# Nanobody variants against a SnoaL-like domain-containing protein

Target, a SnoaL-like domain-containing protein: MDIRSTLIELCEAFNAHDLDRIMACFSDDCVLEMPRGSKPWGSRLEGKADVRAALATRFEGLPDVHYGKSEHFVDEAADTGMSKWTLTGTTREGVKKEVRGCDFYTFRDGKVTRKDSYWKIVE

Starting nanobody (the binder, numbered sequentially along its chain): QLQLVESGGGLVQAGGSLRLSCTASGSTDSMGWFRQGPGKEREFVAVIGVYSGGIYYVDSVKGRFTISRDNAKNTLYLQMNSLKSEDTAVYYCAALRGRDIDRYYWGKGTRVTVSS

Here is the predicted structure of the unmutated complex.
Amino acid sequence: MDIRSTLIELCEAFNAHDLDRIMACFSDDCVLEMPRGSKPWGSRLEGKADVRAALATRFEGLPDVHYGKSEHFVDEAADTGMSKWTLTGTTREGVKKEVRGCDFYTFRDGKVTRKDSYWKIVE
Amino acid sequence: QLQLVESGGGLVQAGGSLRLSCTASGSTDSMGWFRQGPGKEREFVAVIGVYSGGIYYVDSVKGRFTISRDNAKNTLYLQMNSLKSEDTAVYYCAALRGRDIDRYYWGKGTRVTVSS
Repeated sequence: MDIRSTLIELCEAFNAHDLDRIMACFSDDCVLEMPRGSKPWGSRLEGKADVRAALATRFEGLPDVHYGKSEHFVDEAADTGMSKWTLTGTTREGVKKEVRGCDFYTFRDGKVTRKDSYWKIVE
Repeated sequence: QLQLVESGGGLVQAGGSLRLSCTASGSTDSMGWFRQGPGKEREFVAVIGVYSGGIYYVDSVKGRFTISRDNAKNTLYLQMNSLKSEDTAVYYCAALRGRDIDRYYWGKGTRVTVSS
């Protein structure tokens, strides 16, 4: 599956909250860098099990989360892609969230090896 | 902000059992356990959804470890049975809460040592 098709599949799988479909796009040695943490790179999670657990908690915390208005950008020669989106969702406490963000992806052999996430700060 | 306090670590012989606890200072949407063995990267162990009750384990602990939660006490547990030397690690409690969905909260860890 080419990079653009993988970015489209990821967006659809995320919006379906389908962890199996999402993780099928990742390599065994994949890395997720969350947009916040104590380090300049946020919080880094390594390997499919760690990444899956993090994504499962996203869906648990925002059961209606949706990534809309998605746009994808691909550099085939560099094995990279980027998706920008608008996240909407409602917390379990009823607080509505809307935030723009983007993900930078690195690929190897058609699989995501790194997902580096950046979110706007809504104050 | 949200604080996570683990307890229950210690020294145990192979084949033995330990029960870890983690108390959260506020509401959480998901809680889980990670561990870091000597010279290794932190790795996922188990997670439970606070509302759904959905549970997932890493393969190496299935059938031996049981994650559970007491909602009234806001406390997460990990029952570890049939312990092996490779289970030796610092065990970290982790949580996600709704308003901070862009990062995890981590406890300081509790040490488990399994001797042969």

All structures and binding changes were computed predictions, and none was checked experimentally.

## 1. Binder positions 56 and 96

Swapping Tyr56 to Phe and Leu96 to Glu greatly reduced predicted binding. In the starting design, Tyr56 lay against target Arg52 and Leu96 against target Thr57, but the variant could not be placed reliably. Burying a charge at position 96 may have been costly, although the lost tyrosine hydroxyl could also have mattered.

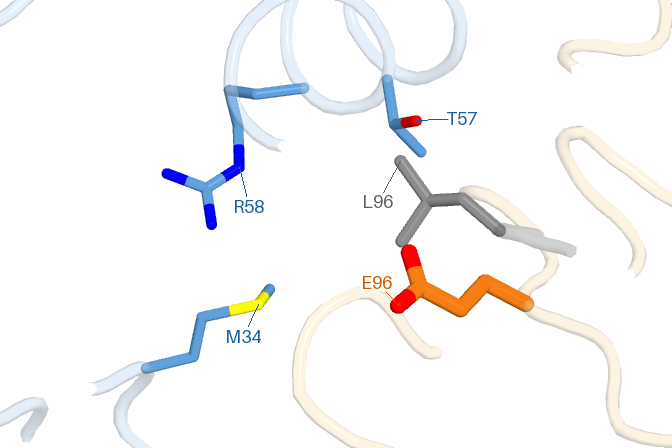
Leu96 to Glu beside target Met34, Thr57 and Arg58, with the old side chain gray, the new one orange and target residues blue. In every panel, a dashed line is a polar contact in that particular model; the description keeps to bonds found in a majority of the models.

## 2. Binder positions 52 and 96

Ser52 to Tyr with Leu96 to His was expected to hurt binding severely. Ser52 had made both backbone and side-chain hydrogen bonds to target Glu60, an arrangement that a bulky ring probably could not reproduce. With no dependable model of the variant, this could not be separated from the effect of histidine beside target Thr57.

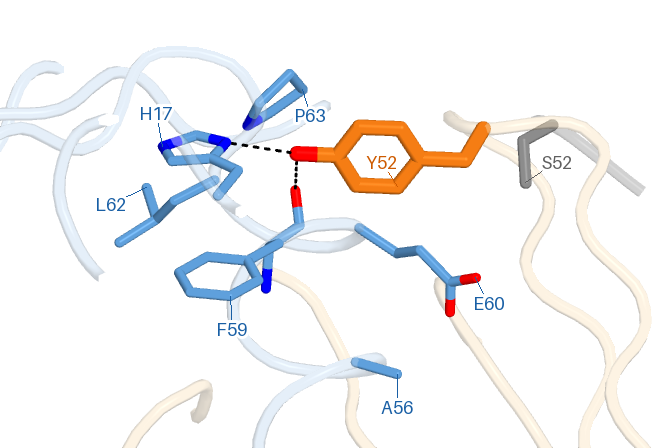
Ser52 to Tyr near target Phe59, Glu60 and Pro63.

## 3. Binder position 29

Asp29 to Asn alone sharply reduced predicted binding. Asp29 had touched target Gly61 and sat near the like charge of target Glu93, so a neutral amide might have seemed favorable. The variant's placement was uncertain, and the contacts did not explain the loss.

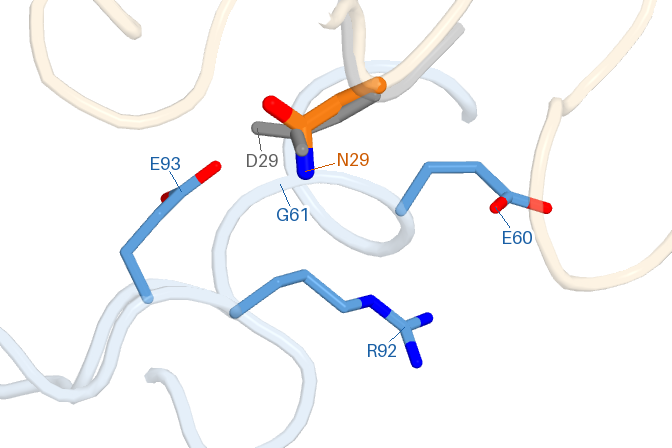
Asp29 to Asn with target Gly61, Arg92 and Glu93.

## 4. Binder position 51

Predicted binding fell steeply on changing Tyr51 to Leu. The tyrosine had rested against target Glu60 and Arg92 while making a backbone hydrogen bond to Glu60. No reliable complex emerged with leucine, which may lack the broad, flat surface needed against these long side chains.

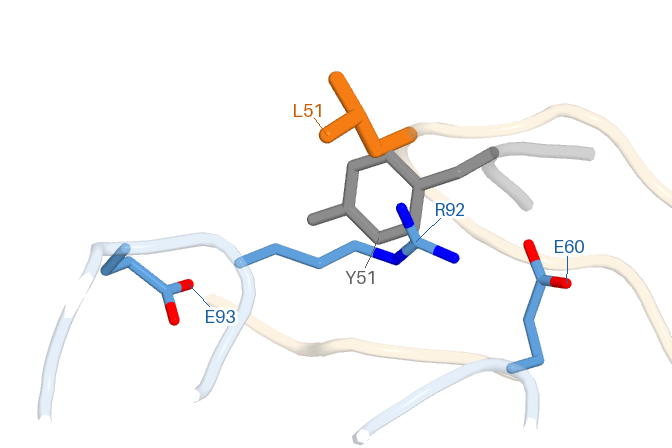
Tyr51 to Leu beside target Glu60, Arg92 and Glu93.

## 5. Binder positions 96 and 104

Leu96 to Trp with Tyr104 to Phe improved predicted binding, and this variant became the incumbent. Trp96 kept the contact with target Thr57 and extended to Arg58, Gly61 and Leu62. Phe104 retained target Met34 and Ala54 while exchanging Leu45 for Thr57. Either wider coverage by the indole or a less polar ring at position 104 could have supplied the gain.

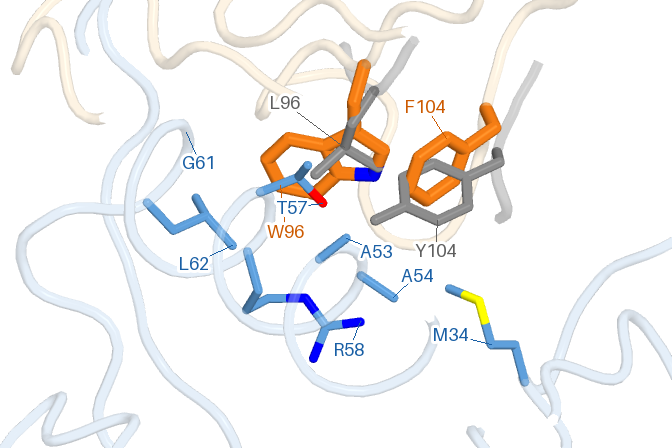
Tyr104 to Phe and Leu96 to Trp among target Met34, Ala54, Thr57, Arg58 and Leu62.

## 6. Binder positions 50 and 98

Combining Val50 to His with Gly98 to Tyr left predicted binding far below the incumbent's. Val50 had made a backbone hydrogen bond to target Glu60, while Gly98 only grazed target Gly61, Leu62, Thr91 and Lys97. Either new ring might have crowded the interface, but the model was too uncertain to tell.

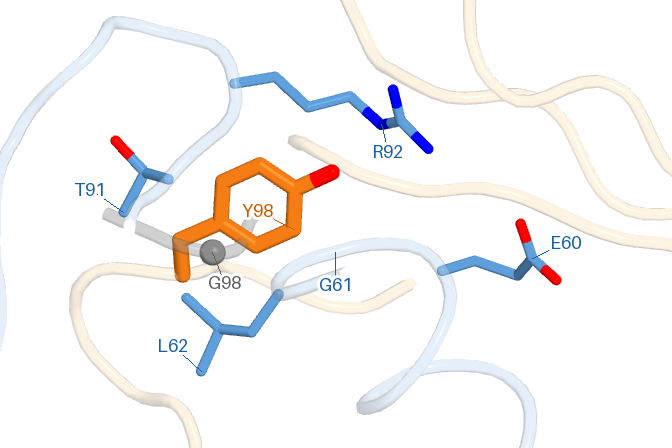
Gly98 to Tyr near target Gly61, Leu62 and Thr91.

## 7. Binder positions 52 and 96

A large reduction in predicted binding followed Ser52 to Asn with Trp96 to Thr. The swaps put at risk both the serine's hydrogen bonds to target Glu60 and the indole's contacts with target Thr57, Arg58, Gly61 and Leu62. The variant had no convincing binding geometry, and neither swap could be blamed individually.

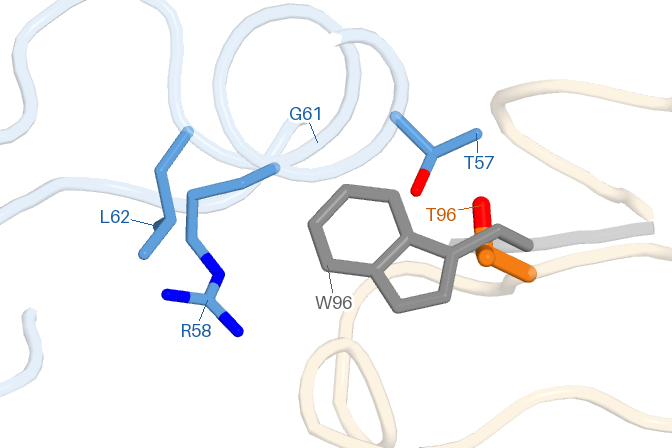
Trp96 to Thr with target Thr57, Arg58, Gly61 and Leu62.

## 8. Binder position 30

The single swap Ser30 to Asn was expected to hurt binding greatly. Ser30 had sat directly against target Thr57, on a helix, and the variant could not be positioned with confidence. A plausible inference was that this spot had room for serine but not for a longer amide.

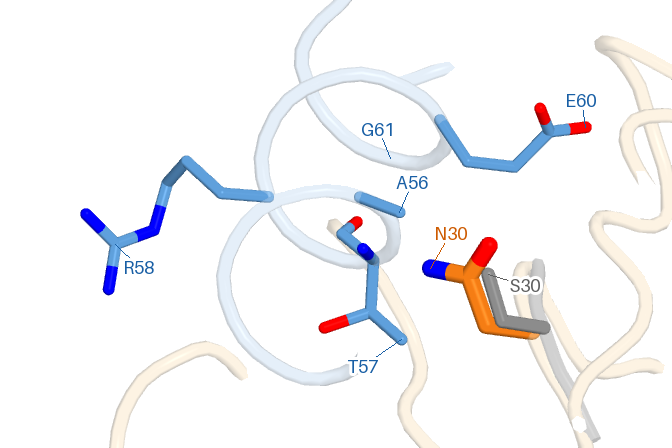
Ser30 to Asn, laid onto the earlier design's pose, near target Thr57, Glu60 and Gly61.

## 9. Binder positions 29 and 104

Asp29 to Leu with Phe104 to Met reduced predicted binding. The nanobody shifted, with Leu29 touching target Thr57 as well as Gly61, and Met104 meeting target Leu45 in place of Met34, Ala54 and Thr57. Binder Ser30 now hydrogen-bonded to target Thr57, but binder Arg99 lost its backbone bond to target Lys97, and binder Ile101 traded target Trp119 for Arg58. These losses apparently outweighed any relief of charge repulsion at position 29.

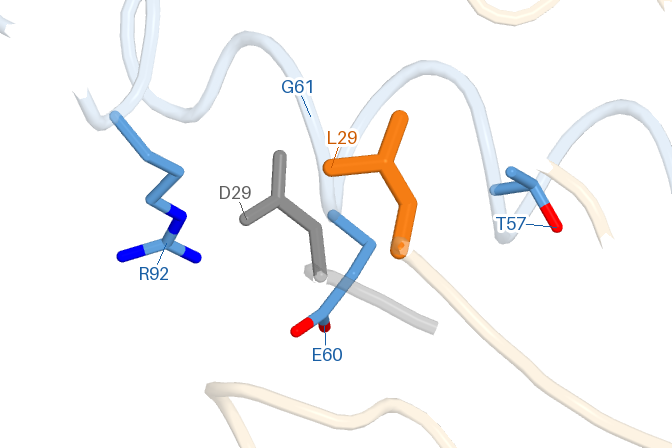
Asp29 to Leu beside target Thr57, Gly61 and Arg92.

## 10. Binder position 96

Changing Trp96 to Gln strongly reduced predicted binding. The indole had spanned target Thr57, Arg58, Gly61 and Leu62, whereas glutamine yielded no trustworthy complex. Together with the glutamate and histidine variants, this suggested that longer polar side chains were poorly accommodated here, perhaps for lack of hydrogen-bond partners.

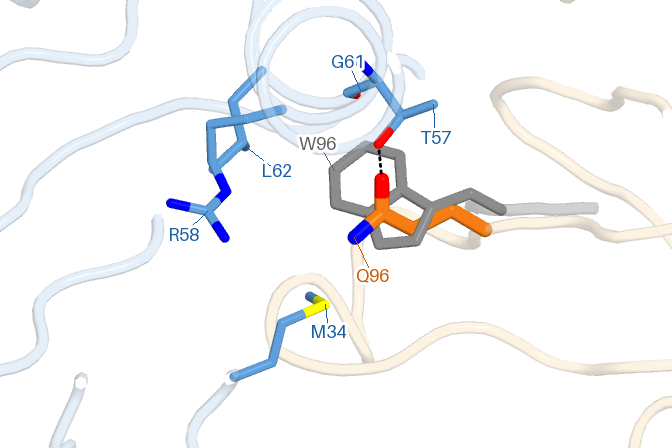
Trp96 to Gln among target Thr57, Arg58, Gly61 and Leu62.

## 11. Binder position 101

Ile101 to Leu was expected to help binding and was carried forward. Both residues touched target Trp119, but leucine leaned on target Lys97 instead of Leu62. Moving the branch point outward may have fitted the hydrophobic side chain better against these strand residues. The gain came even though binder Tyr51 lost its packing against target Glu60.

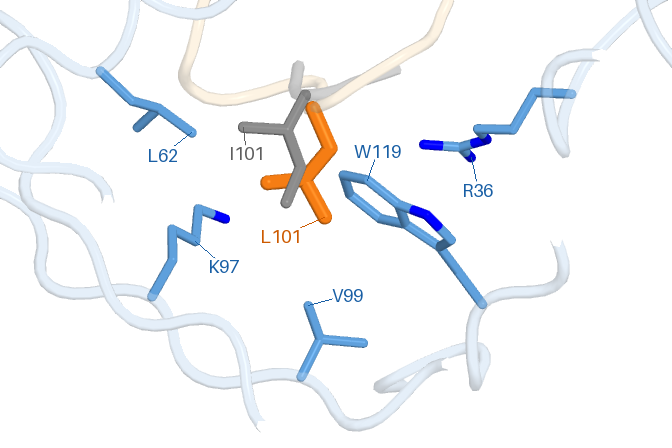
Ile101 to Leu with target Leu62, Lys97 and Trp119.

## 12. Binder positions 99 and 103

Predicted binding improved with Arg99 to Ile and Arg103 to Tyr, and both entered the incumbent. Ile99 preserved the contact with target Thr91 and the backbone hydrogen bond to target Lys97. Arg103 had placed a positive charge near target Arg36, whereas Tyr103 lay against that residue. Replacing repulsion with packing was a likely explanation, although this swap was not tested alone.

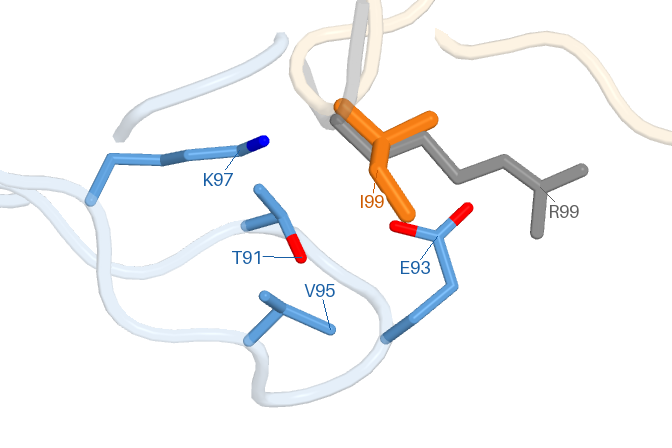
Arg99 to Ile near target Thr91, Val95 and Lys97.

## 13. Binder position 96

Trp96 to Thr, now on its own, improved predicted binding and gave a new incumbent. Thr96 touched only target Thr57, giving up Arg58 and Gly61, while binder Tyr56 regained contact with target Arg52. A compact residue may have let the nanobody settle better against the helix. The result cast suspicion on Ser52 to Asn in variant 7, although the surrounding sequence had since changed.

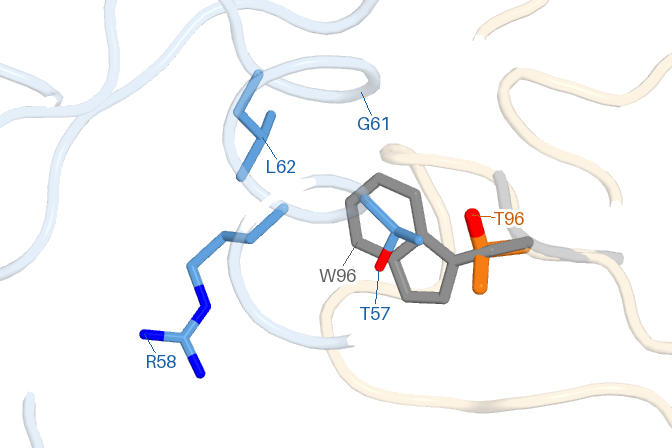
Trp96 to Thr beside target Thr57, Arg58 and Gly61.

## 14. Binder position 99

Reverting Ile99 to Arg left predicted binding essentially unchanged, and the incumbent stayed. Isoleucine had rested on target Thr91, whereas arginine merely brushed Thr91, Val95 and Lys97. Binder Leu101 gained target Leu62, while binder Asp29 lost target Arg92 and binder Asp100 lost a backbone hydrogen bond to target Arg36. The neutral result pointed to Tyr103 as the main contributor in variant 12.

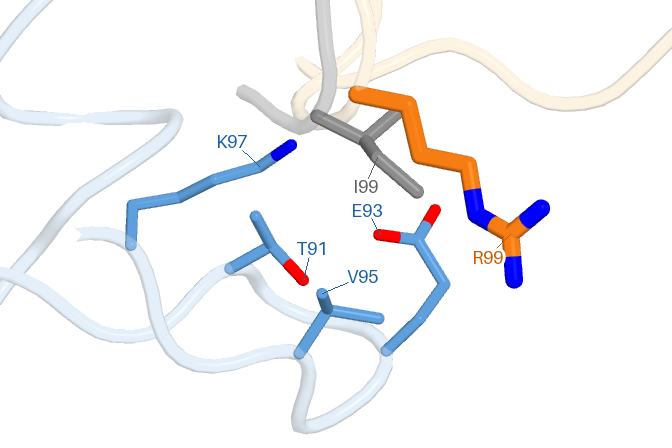
Ile99 to Arg with target Thr91, Val95 and Lys97.

## 15. Binder positions 96 and 99

Thr96 to Ala with Ile99 to Ser made little difference to predicted binding and was not retained. The shorter side chains scarcely reached their respective target partners, Thr57 and Thr91. Binder Phe104 picked up a contact with target Thr57, which may have compensated. Neither swapped position appeared to need bulk.

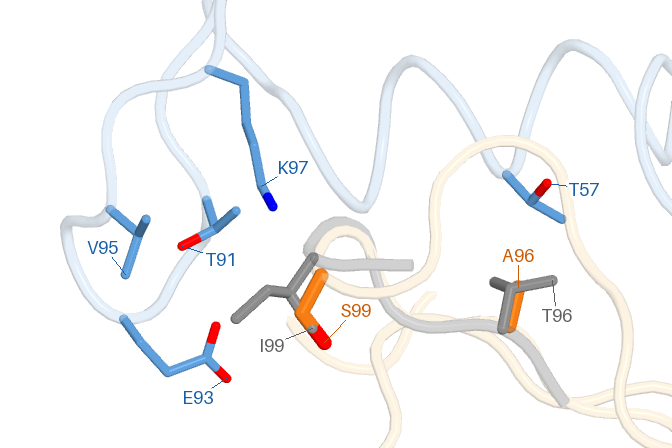
Ile99 to Ser and Thr96 to Ala near target Thr57, Thr91 and Lys97.

## 16. Binder positions 99 and 101

With Ile99 to Asn and Leu101 to Gly, predicted binding was about the same, so the incumbent was kept. Asn99 stayed against target Thr91 and added a hydrogen bond to it, while Gly101 gave up most of leucine's contact with target Lys97 and Trp119. The new bond, and a contact between binder Phe104 and target Thr57, may have offset that loss.

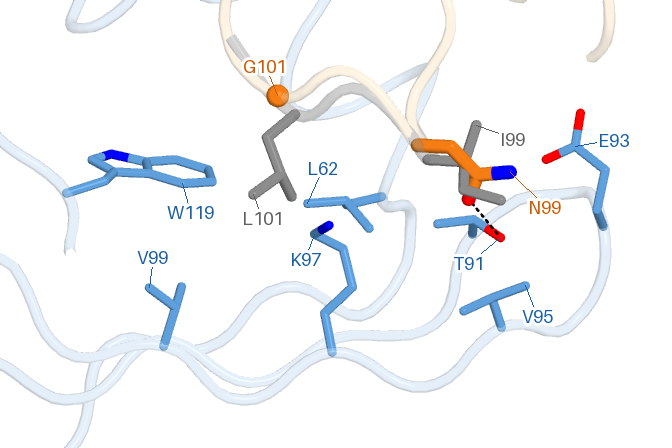
Ile99 to Asn and Leu101 to Gly with target Thr91, Lys97 and Trp119.

## 17. Binder positions 30 and 98

Ser30 to Ile together with Gly98 to Asn greatly reduced predicted binding. Ser30 had adjoined target Thr57, and Gly98 had lightly touched target Gly61, Leu62 and Thr91. The variant's orientation was unresolved, but crowding at either site, or loss of glycine's backbone freedom, could have been responsible.

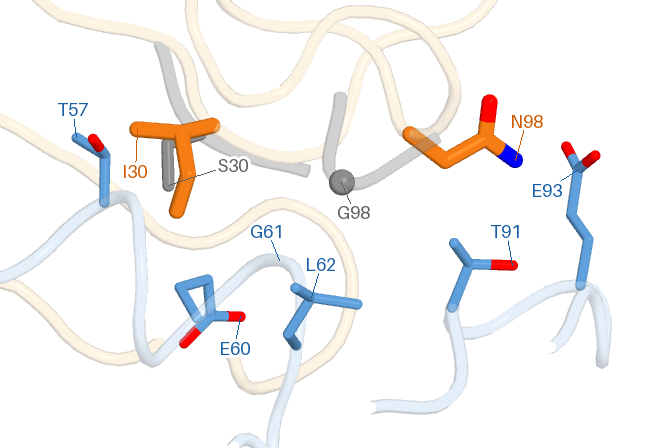
Gly98 to Asn and Ser30 to Ile among target Thr57, Gly61, Leu62 and Thr91.

## 18. Binder positions 50 and 102

Swapping Val50 to Pro and Asp102 to His was expected to hurt binding severely, and no credible complex was obtained. Proline lacks an amide hydrogen and could have disrupted the backbone bond from Val50 to target Glu60. Histidine removed the charge with which Asp102, nestled against target Met34, Pro35 and Trp119, had formed a salt bridge to target Arg58. Either change might have sufficed.

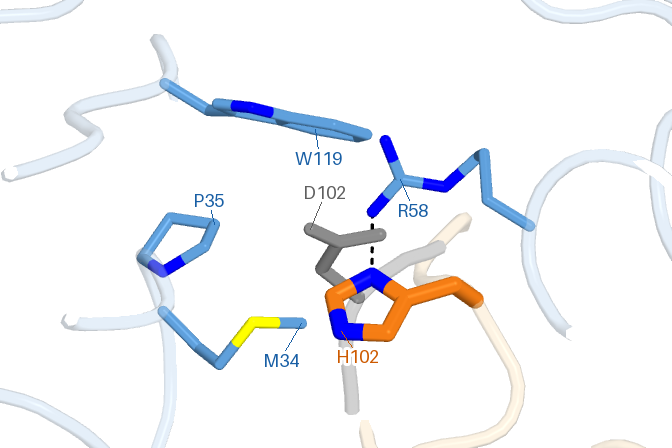
Asp102 to His beside target Met34, Pro35, Arg58 and Trp119.

## 19. Binder positions 30 and 56

Predicted binding dropped sharply with Ser30 to Ile and Tyr56 to Val. Ser30 had met target Thr57, and Tyr56 had covered target Ala49 and Arg52, which valine might not reach. The variant could not be modelled reliably. Every enlargement of Ser30 had accompanied a large loss, although removing the ring may also have contributed here.

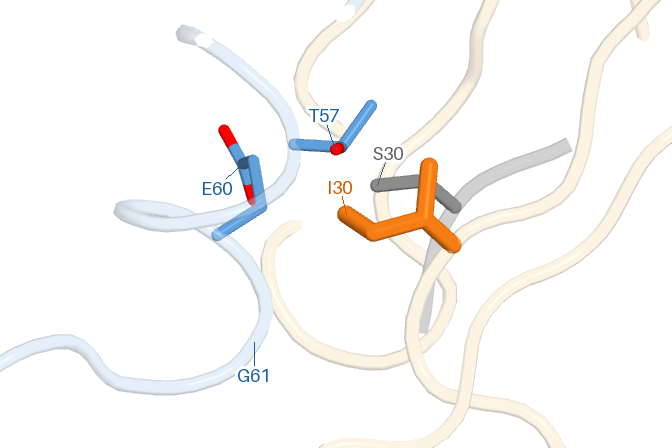
Ser30 to Ile near target Thr57, Glu60 and Gly61.

## The final design and what the predictions favored

Variant 13 was the best overall, with a confidently modelled interface and greatly improved predicted binding relative to the start. It carried Leu96 to Thr, Arg99 to Ile, Ile101 to Leu, Arg103 to Tyr and Tyr104 to Phe.

Final sequence: QLQLVESGGGLVQAGGSLRLSCTASGSTDSMGWFRQGPGKEREFVAVIGVYSGGIYYVDSVKGRFTISRDNAKNTLYLQMNSLKSEDTAVYYCAATRGIDLDYFYWGKGTRVTVSS

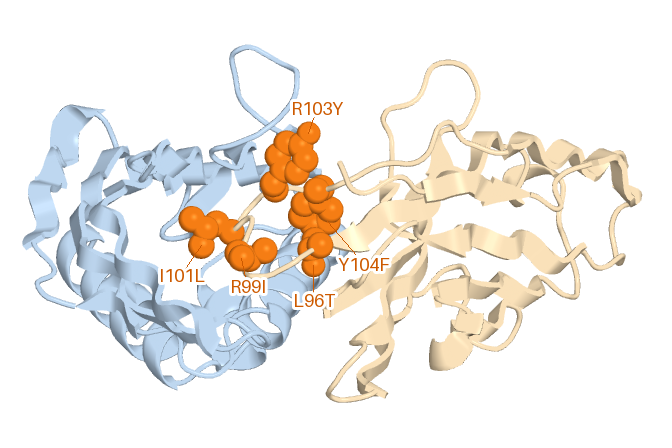
The final complex, with the target pale blue, the binder pale orange and side chains that differ from the start as orange spheres.

The predictions favored a binder that held target Glu60 through hydrogen bonds from Val50, Tyr51 and Ser52, with an aromatic ring at position 51 against target Arg92. They also favored keeping binder Asp29 and the small Ser30 against the target helix bearing Thr57 and Gly61. Binder Phe44 and Tyr56 covered the region around target Ala49, and binder Asp102 paired with target Arg58.

In the binder's long loop, the preferred residues were a compact threonine at 96, leucine over isoleucine at 101, and an uncharged aromatic at 103 beside target Arg36. Phenylalanine at 104 appeared to suit target Met34 and Ala54, although it was never tested alone. Binder position 99 accepted varied chemistry, and 101 tolerated glycine when paired with Asn99.

The predictions argued against longer polar side chains at binder position 96, added bulk at 30 and a positive charge near target Arg36. On the weaker evidence of paired swaps, they also discouraged enlarging binder Ser52 or Gly98 and replacing binder Val50, Tyr56 or Asp102.